Researcher: How does a small helical binder grip a surface where greasy side chains lie among lysines and arginines? That is the problem posed by this site on a bacterial DUF1905 domain-containing protein.

The target sequence is: MKTYEFDAIIKGQELIDGAFIEFPYVVEEEFGTKGRVKVAVTFDGYEYRGSLVKMGHTCHILGITQKIRKEINKQPGEIVHVVLKKDEEPRVVEVPEDLQEELNKNIEAAEFFKSLSYTNQKKFVSWILSAKKAETRSKRIMDTIFMLKEKEVRP

The starting minibinder is: ESIYKYIEFLENEEGIQKVREGMKDKDKRRRLLRLLFKGLNDEELSEEDKEEIRDLFKEMGAKELDSVDFDSEELFDVIVEIVDKALQ

Modeller: Every structure and binding effect described here is a computational prediction, not a measurement. At the start, the binder's third helix lays L33, L36, F37 and L40 against the target's L15, I16, V53, M55 and I61. Acidic residues in the binder's loops and fifth helix meet the target's R36, K38, R91, K122 and K123.

Researcher: The first round changes the binder's D to E at position 42 and D to Y at position 84. What happens?

Modeller: Predicted affinity falls, so the starting design stays. In a binder loop, D42 only grazes the target, whereas E42 forms a salt bridge with its R36. On the fifth helix, Y84 rests against the target's K54 and M55 but gives up the aspartate's hydrogen bond to the G56 backbone. That loss may outweigh the new bridge, though the mutations are not separated.

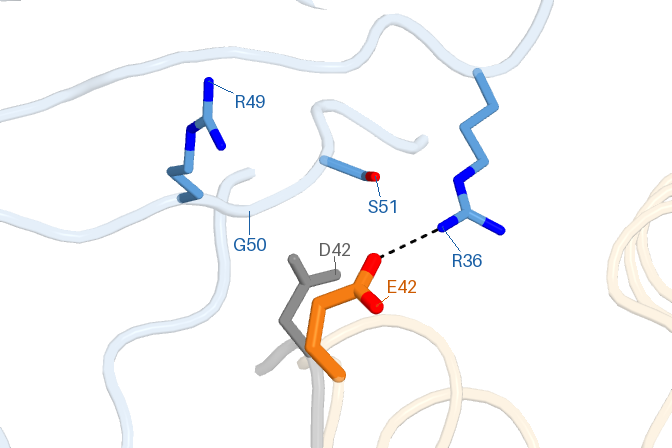
D to E at position 42, with the old side chain gray, the new one orange and the target's R36, R49, G50 and S51 blue. Here and below, any dashes link polar atoms that lie close in one sampled model; the text counts only contacts that most of the models share.

Researcher: What about N to D at position 41, on the third helix?

Modeller: The binder is predicted to bind more tightly, and this becomes the best design so far. N41 hydrogen-bonds to the target's Y48 through backbone. D41 offers its side chain to Y48 and still lies against the target's T65. A carboxylate is a good acceptor for a tyrosine hydroxyl, which may explain the gain, although nearby packing also rearranges.

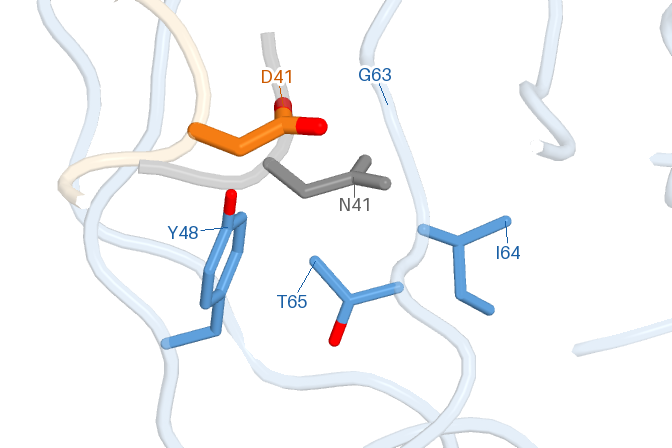
N to D at position 41, with the target's Y48, G63, I64 and T65.

Researcher: And D to E at position 66?

Modeller: Predicted affinity is essentially unchanged, and D66 stays. Neither acid makes lasting contact with the target from this loop, so the extra length probably has nothing to reach.

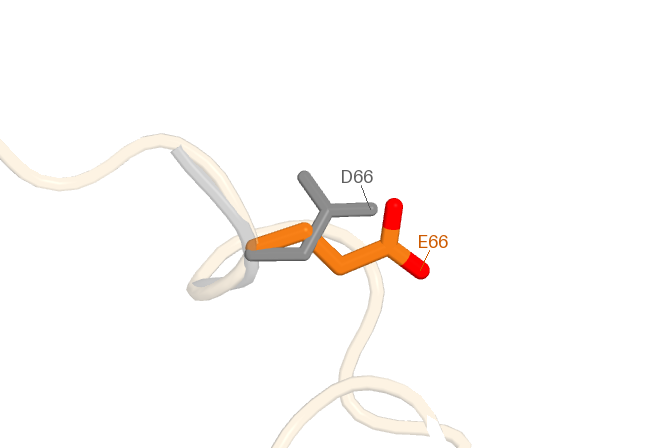
D to E at position 66, with the old binder overlaid on the new pose and no target residue close enough to show.

Researcher: What does K to R at position 85 do?

Modeller: Predicted affinity rises, and R85 joins D41 in the best design so far. Neither lysine nor arginine steadily touches the target from this spot on the fifth helix, so the contacts do not explain the gain.

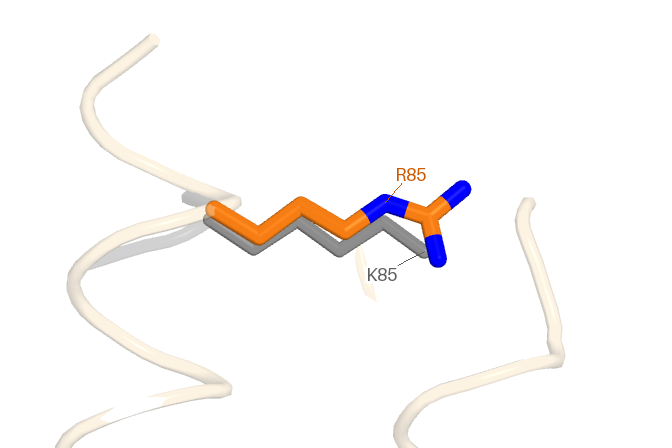
K to R at position 85, with no target residue near enough to draw.

Researcher: Next is R to W at position 30, on the third helix.

Modeller: That design is predicted to bind far more weakly and is set aside. R30 lies against the target's L15. W30 keeps that contact, adds one with the target's I16 and hydrogen-bonds to the L15 backbone. These contacts look favorable and leave the drop unexplained: touching more of the target does not guarantee a better prediction.

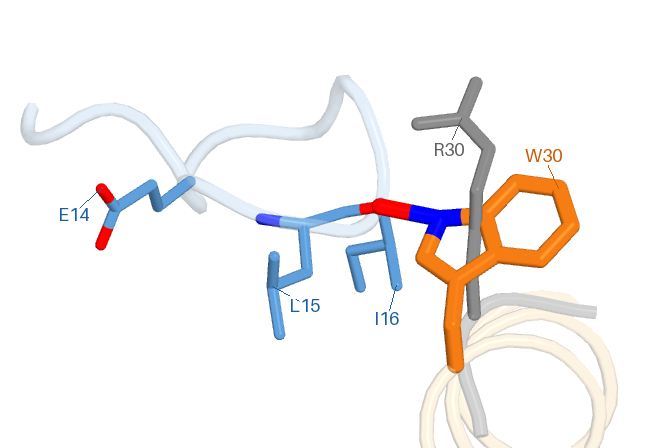
R to W at position 30, with the target's E14, L15 and I16.

Researcher: Suppose we combine R to L at position 30 with L to Y at position 40.

Modeller: Predicted affinity falls sharply, so neither is kept. Beforehand, R30 meets the target's L15, and L40 sits against its R36 and V53. Afterwards, the complex cannot be placed reliably enough to read contacts. Tyrosine may be too bulky against the target's strands, but losing R30 could also be responsible.

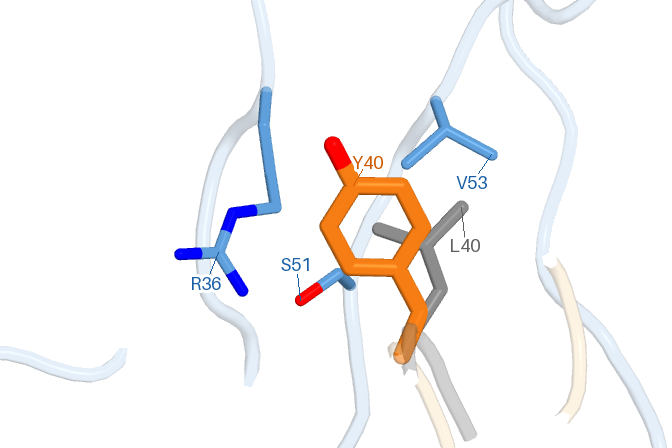
L to Y at position 40, with the target's R36, S51 and V53.

Researcher: How about D to W at position 84 with L to N at position 87?

Modeller: The pair is predicted to bind much more weakly and is dropped. In the best design so far, D84 hydrogen-bonds to the backbone of the target's M55 and G56, and L87 covers the same residues. W84 touches them without those bonds, N87 loses contact, and the binder shifts. Both aromatic replacements at 84 sacrifice hydrogen bonding to this loop, a plausible cost, but neither comes alone.

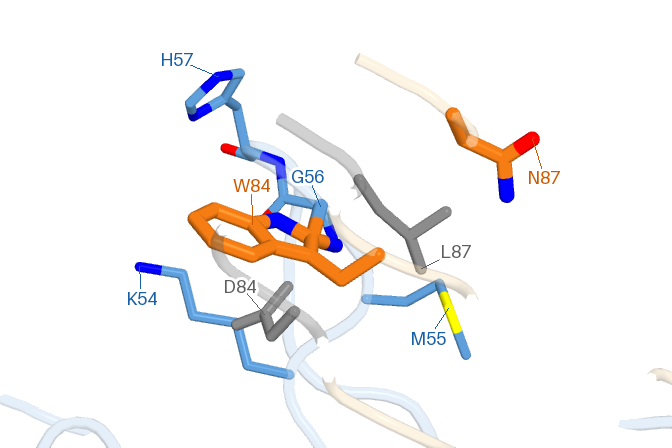
D to W at position 84 and L to N at position 87, with the target's K54, M55, G56 and H57.

Researcher: What follows from D to I at position 42?

Modeller: A large fall in predicted affinity, so D42 remains. The aspartate only brushes the target's Y48, R49 and R91, and isoleucine makes no lasting contact. The binder moves, and its K26 and R29 leave the target's L15. Aspartate may shape this loop or complement the nearby arginines in a way that a branched hydrocarbon cannot.

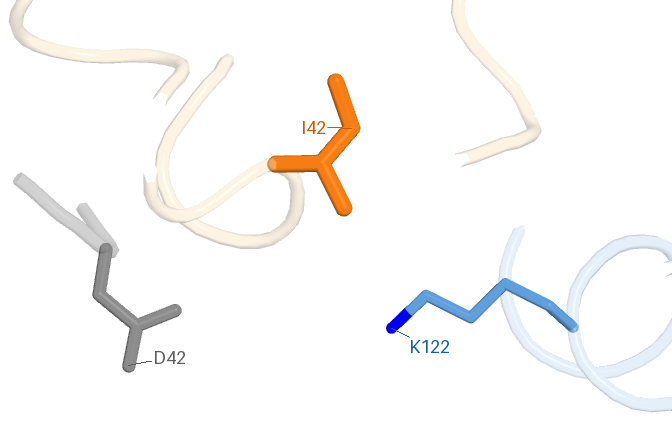
D to I at position 42, with the old binder overlaid on the new pose and the target's K122.

Researcher: This round has E to Q at position 1 and K to L at position 26.

Modeller: Together they are predicted to bind more tightly, and both enter the best design so far. Position 1 stays clear of the target with either residue. On the third helix, K26 rests on the target's L15, while L26 scarcely reaches it. A backbone hydrogen bond between binder D41 and target Y48 also disappears. The contacts offer no clear reason for the gain, and neither mutation can take the credit alone.

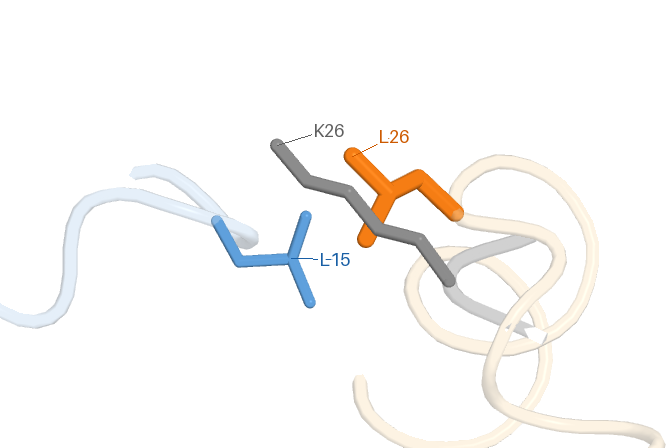
K to L at position 26, with the target's L15.

Researcher: And D to Y at position 41?

Modeller: Predicted affinity falls steeply, and D41 is retained. Its hydrogen bond to the target's Y48 and contact with T65 give way to a tyrosine lying against the target's G63. The binder shifts, and its L40 separates from the target's S51. With asparagine also behind aspartate, this position seems to suit a small, charged acceptor.

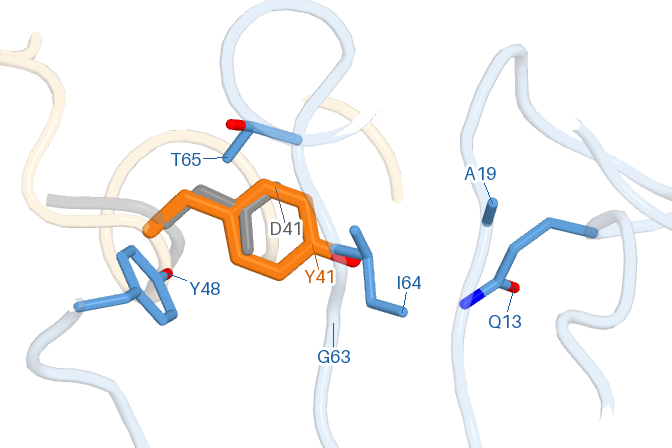
D to Y at position 41, with the old binder overlaid on the new pose and the target's Q13, A19, Y48, G63, I64 and T65.

Researcher: What about L to F at position 26 with E to K at position 44?

Modeller: This version is predicted to bind far more weakly and is not kept. F26 makes fuller contact with the target's L15 than leucine does. However, the loop residue E44 forms a salt bridge with the target's K122, despite lying near its E94, and K44 has no steady partner. Binder D69 also loses its bridge to target K123. Reversing the charge beside these lysines is a likely cost, though F26 may contribute.

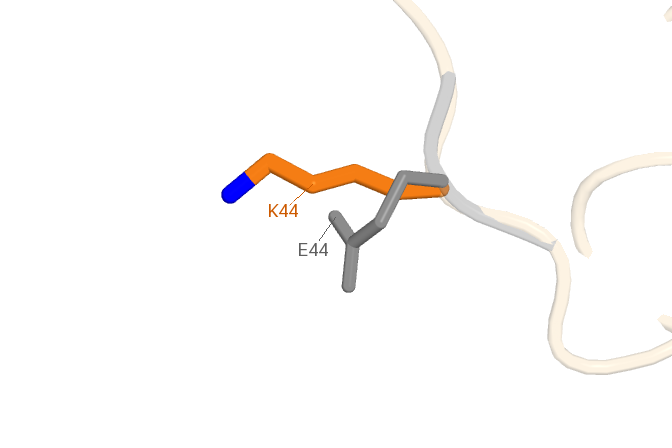
E to K at position 44, with the old binder overlaid on the new pose and no target residue within drawing range.

Researcher: Now take D to L at position 69 and D to N at position 71.

Modeller: Predicted affinity falls a long way, so both loop aspartates stay. D69 pairs with the target's K123, while D71 lies against its K122 and hydrogen-bonds to its S126. Neither replacement holds on to the target. This lysine-bearing helix probably favors negative charge, but the round cannot show which acid matters more.

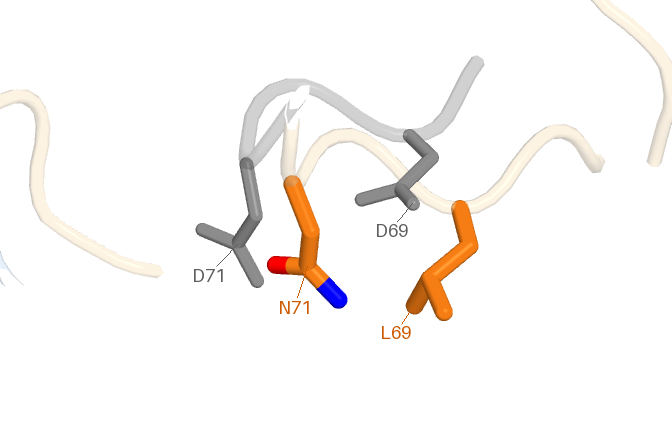
D to L at position 69 and D to N at position 71, with the old binder overlaid on the new pose and no target residue close enough to show.

Researcher: What comes of D to Y at position 71 with E to D at position 73?

Modeller: Much weaker predicted binding, and the best design so far stands. Y71 loses the aspartate's contacts with the target's K122 and S126. On the fifth helix, E73 bridges to the target's K38 and R91, but the shorter D73 reaches only K38. The salt bridges from binder E44 and D69 vanish too, so the cost may be spread across the charged surface.

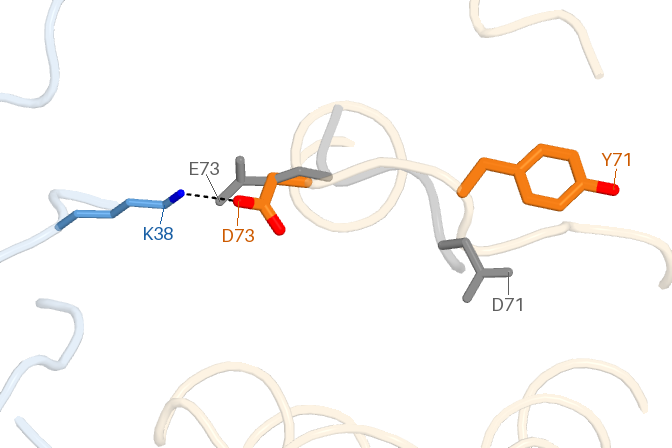
D to Y at position 71 and E to D at position 73, with the old binder overlaid on the new pose and the target's K38.

Researcher: And E to S at position 73 by itself?

Modeller: The binder is predicted to bind more weakly, so E73 stays. Serine, short and neutral, reaches neither K38 nor R91 on the target. Together with the aspartate variant, this suggests that engaging both takes glutamate's length as well as its charge.

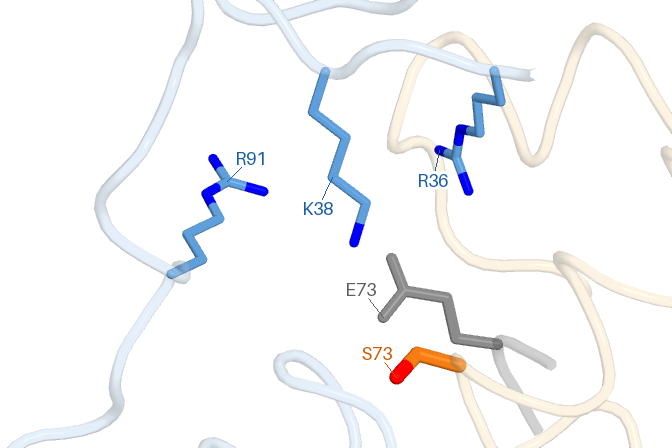
E to S at position 73, with the target's R36, K38 and R91.

Researcher: What about E to N at position 44?

Modeller: Predicted affinity falls, and E44 is kept. Asparagine removes the like-charge pairing with the target's E94, but trades the K122 salt bridge for glancing contact with the target's K122 and L129. As with lysine here, the lost attraction appears to outweigh any relief from repulsion.

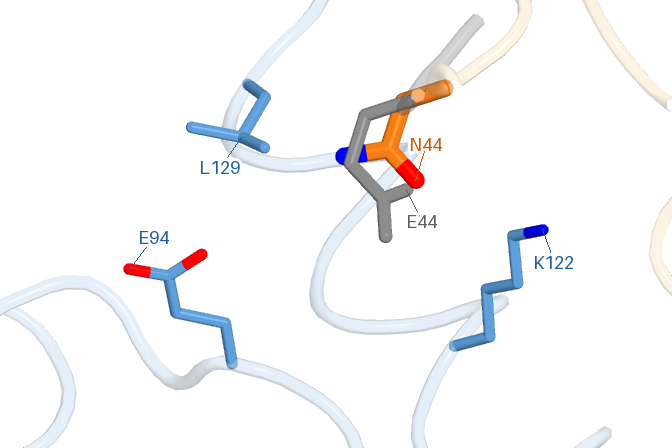
E to N at position 44, with the target's E94, K122 and L129.

Researcher: Which design comes out best overall?

Modeller: The one carrying E to Q at position 1, K to L at 26, N to D at 41 and K to R at 85. It is predicted to bind far more tightly than the start, with a confidently modelled interface.

Its sequence is: QSIYKYIEFLENEEGIQKVREGMKDLDKRRRLLRLLFKGLDDEELSEEDKEEIRDLFKEMGAKELDSVDFDSEELFDVIVEIVDRALQ

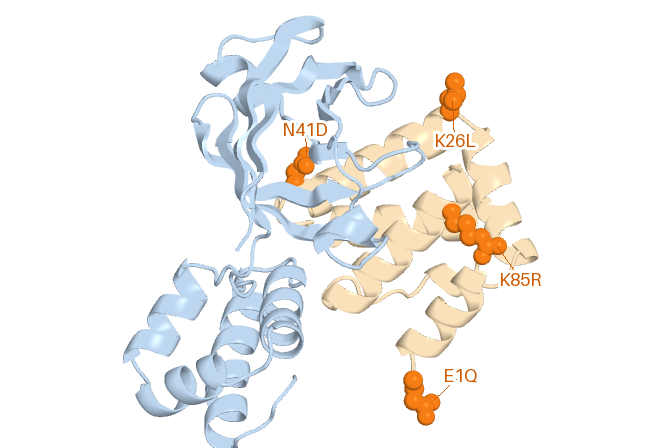
The final complex, with the target pale blue, the binder pale orange and side chains that differ from the start as orange spheres.

Researcher: So what does this target want from a binder?

Modeller: The predictions favor a hydrophobic center with well-placed acids around it. Binder L36, F37 and L40 cover the target's I16, V53, M55 and I61, while R30 and R34 hydrogen-bond to the backbone of its L15 and I16. Binder D84 and L87 hold the target's M55 and G56 loop through hydrogen bonds and packing.

Aspartate is favored at binder position 41, facing the target's Y48, and at 42, near its R91. Binder E44, D69 and D71 meet the target's K122, K123 and S126. Glutamate at 73 spans the target's K38 and R91, and binder D77 pairs with its R36.

The predictions argue against neutralizing or reversing the interface acids, and against aromatics at binder positions 30 and 41. Aromatics at 26, 40, 71 and 84, and a shorter acid at 73, also look unfavorable, although those appear only alongside other mutations.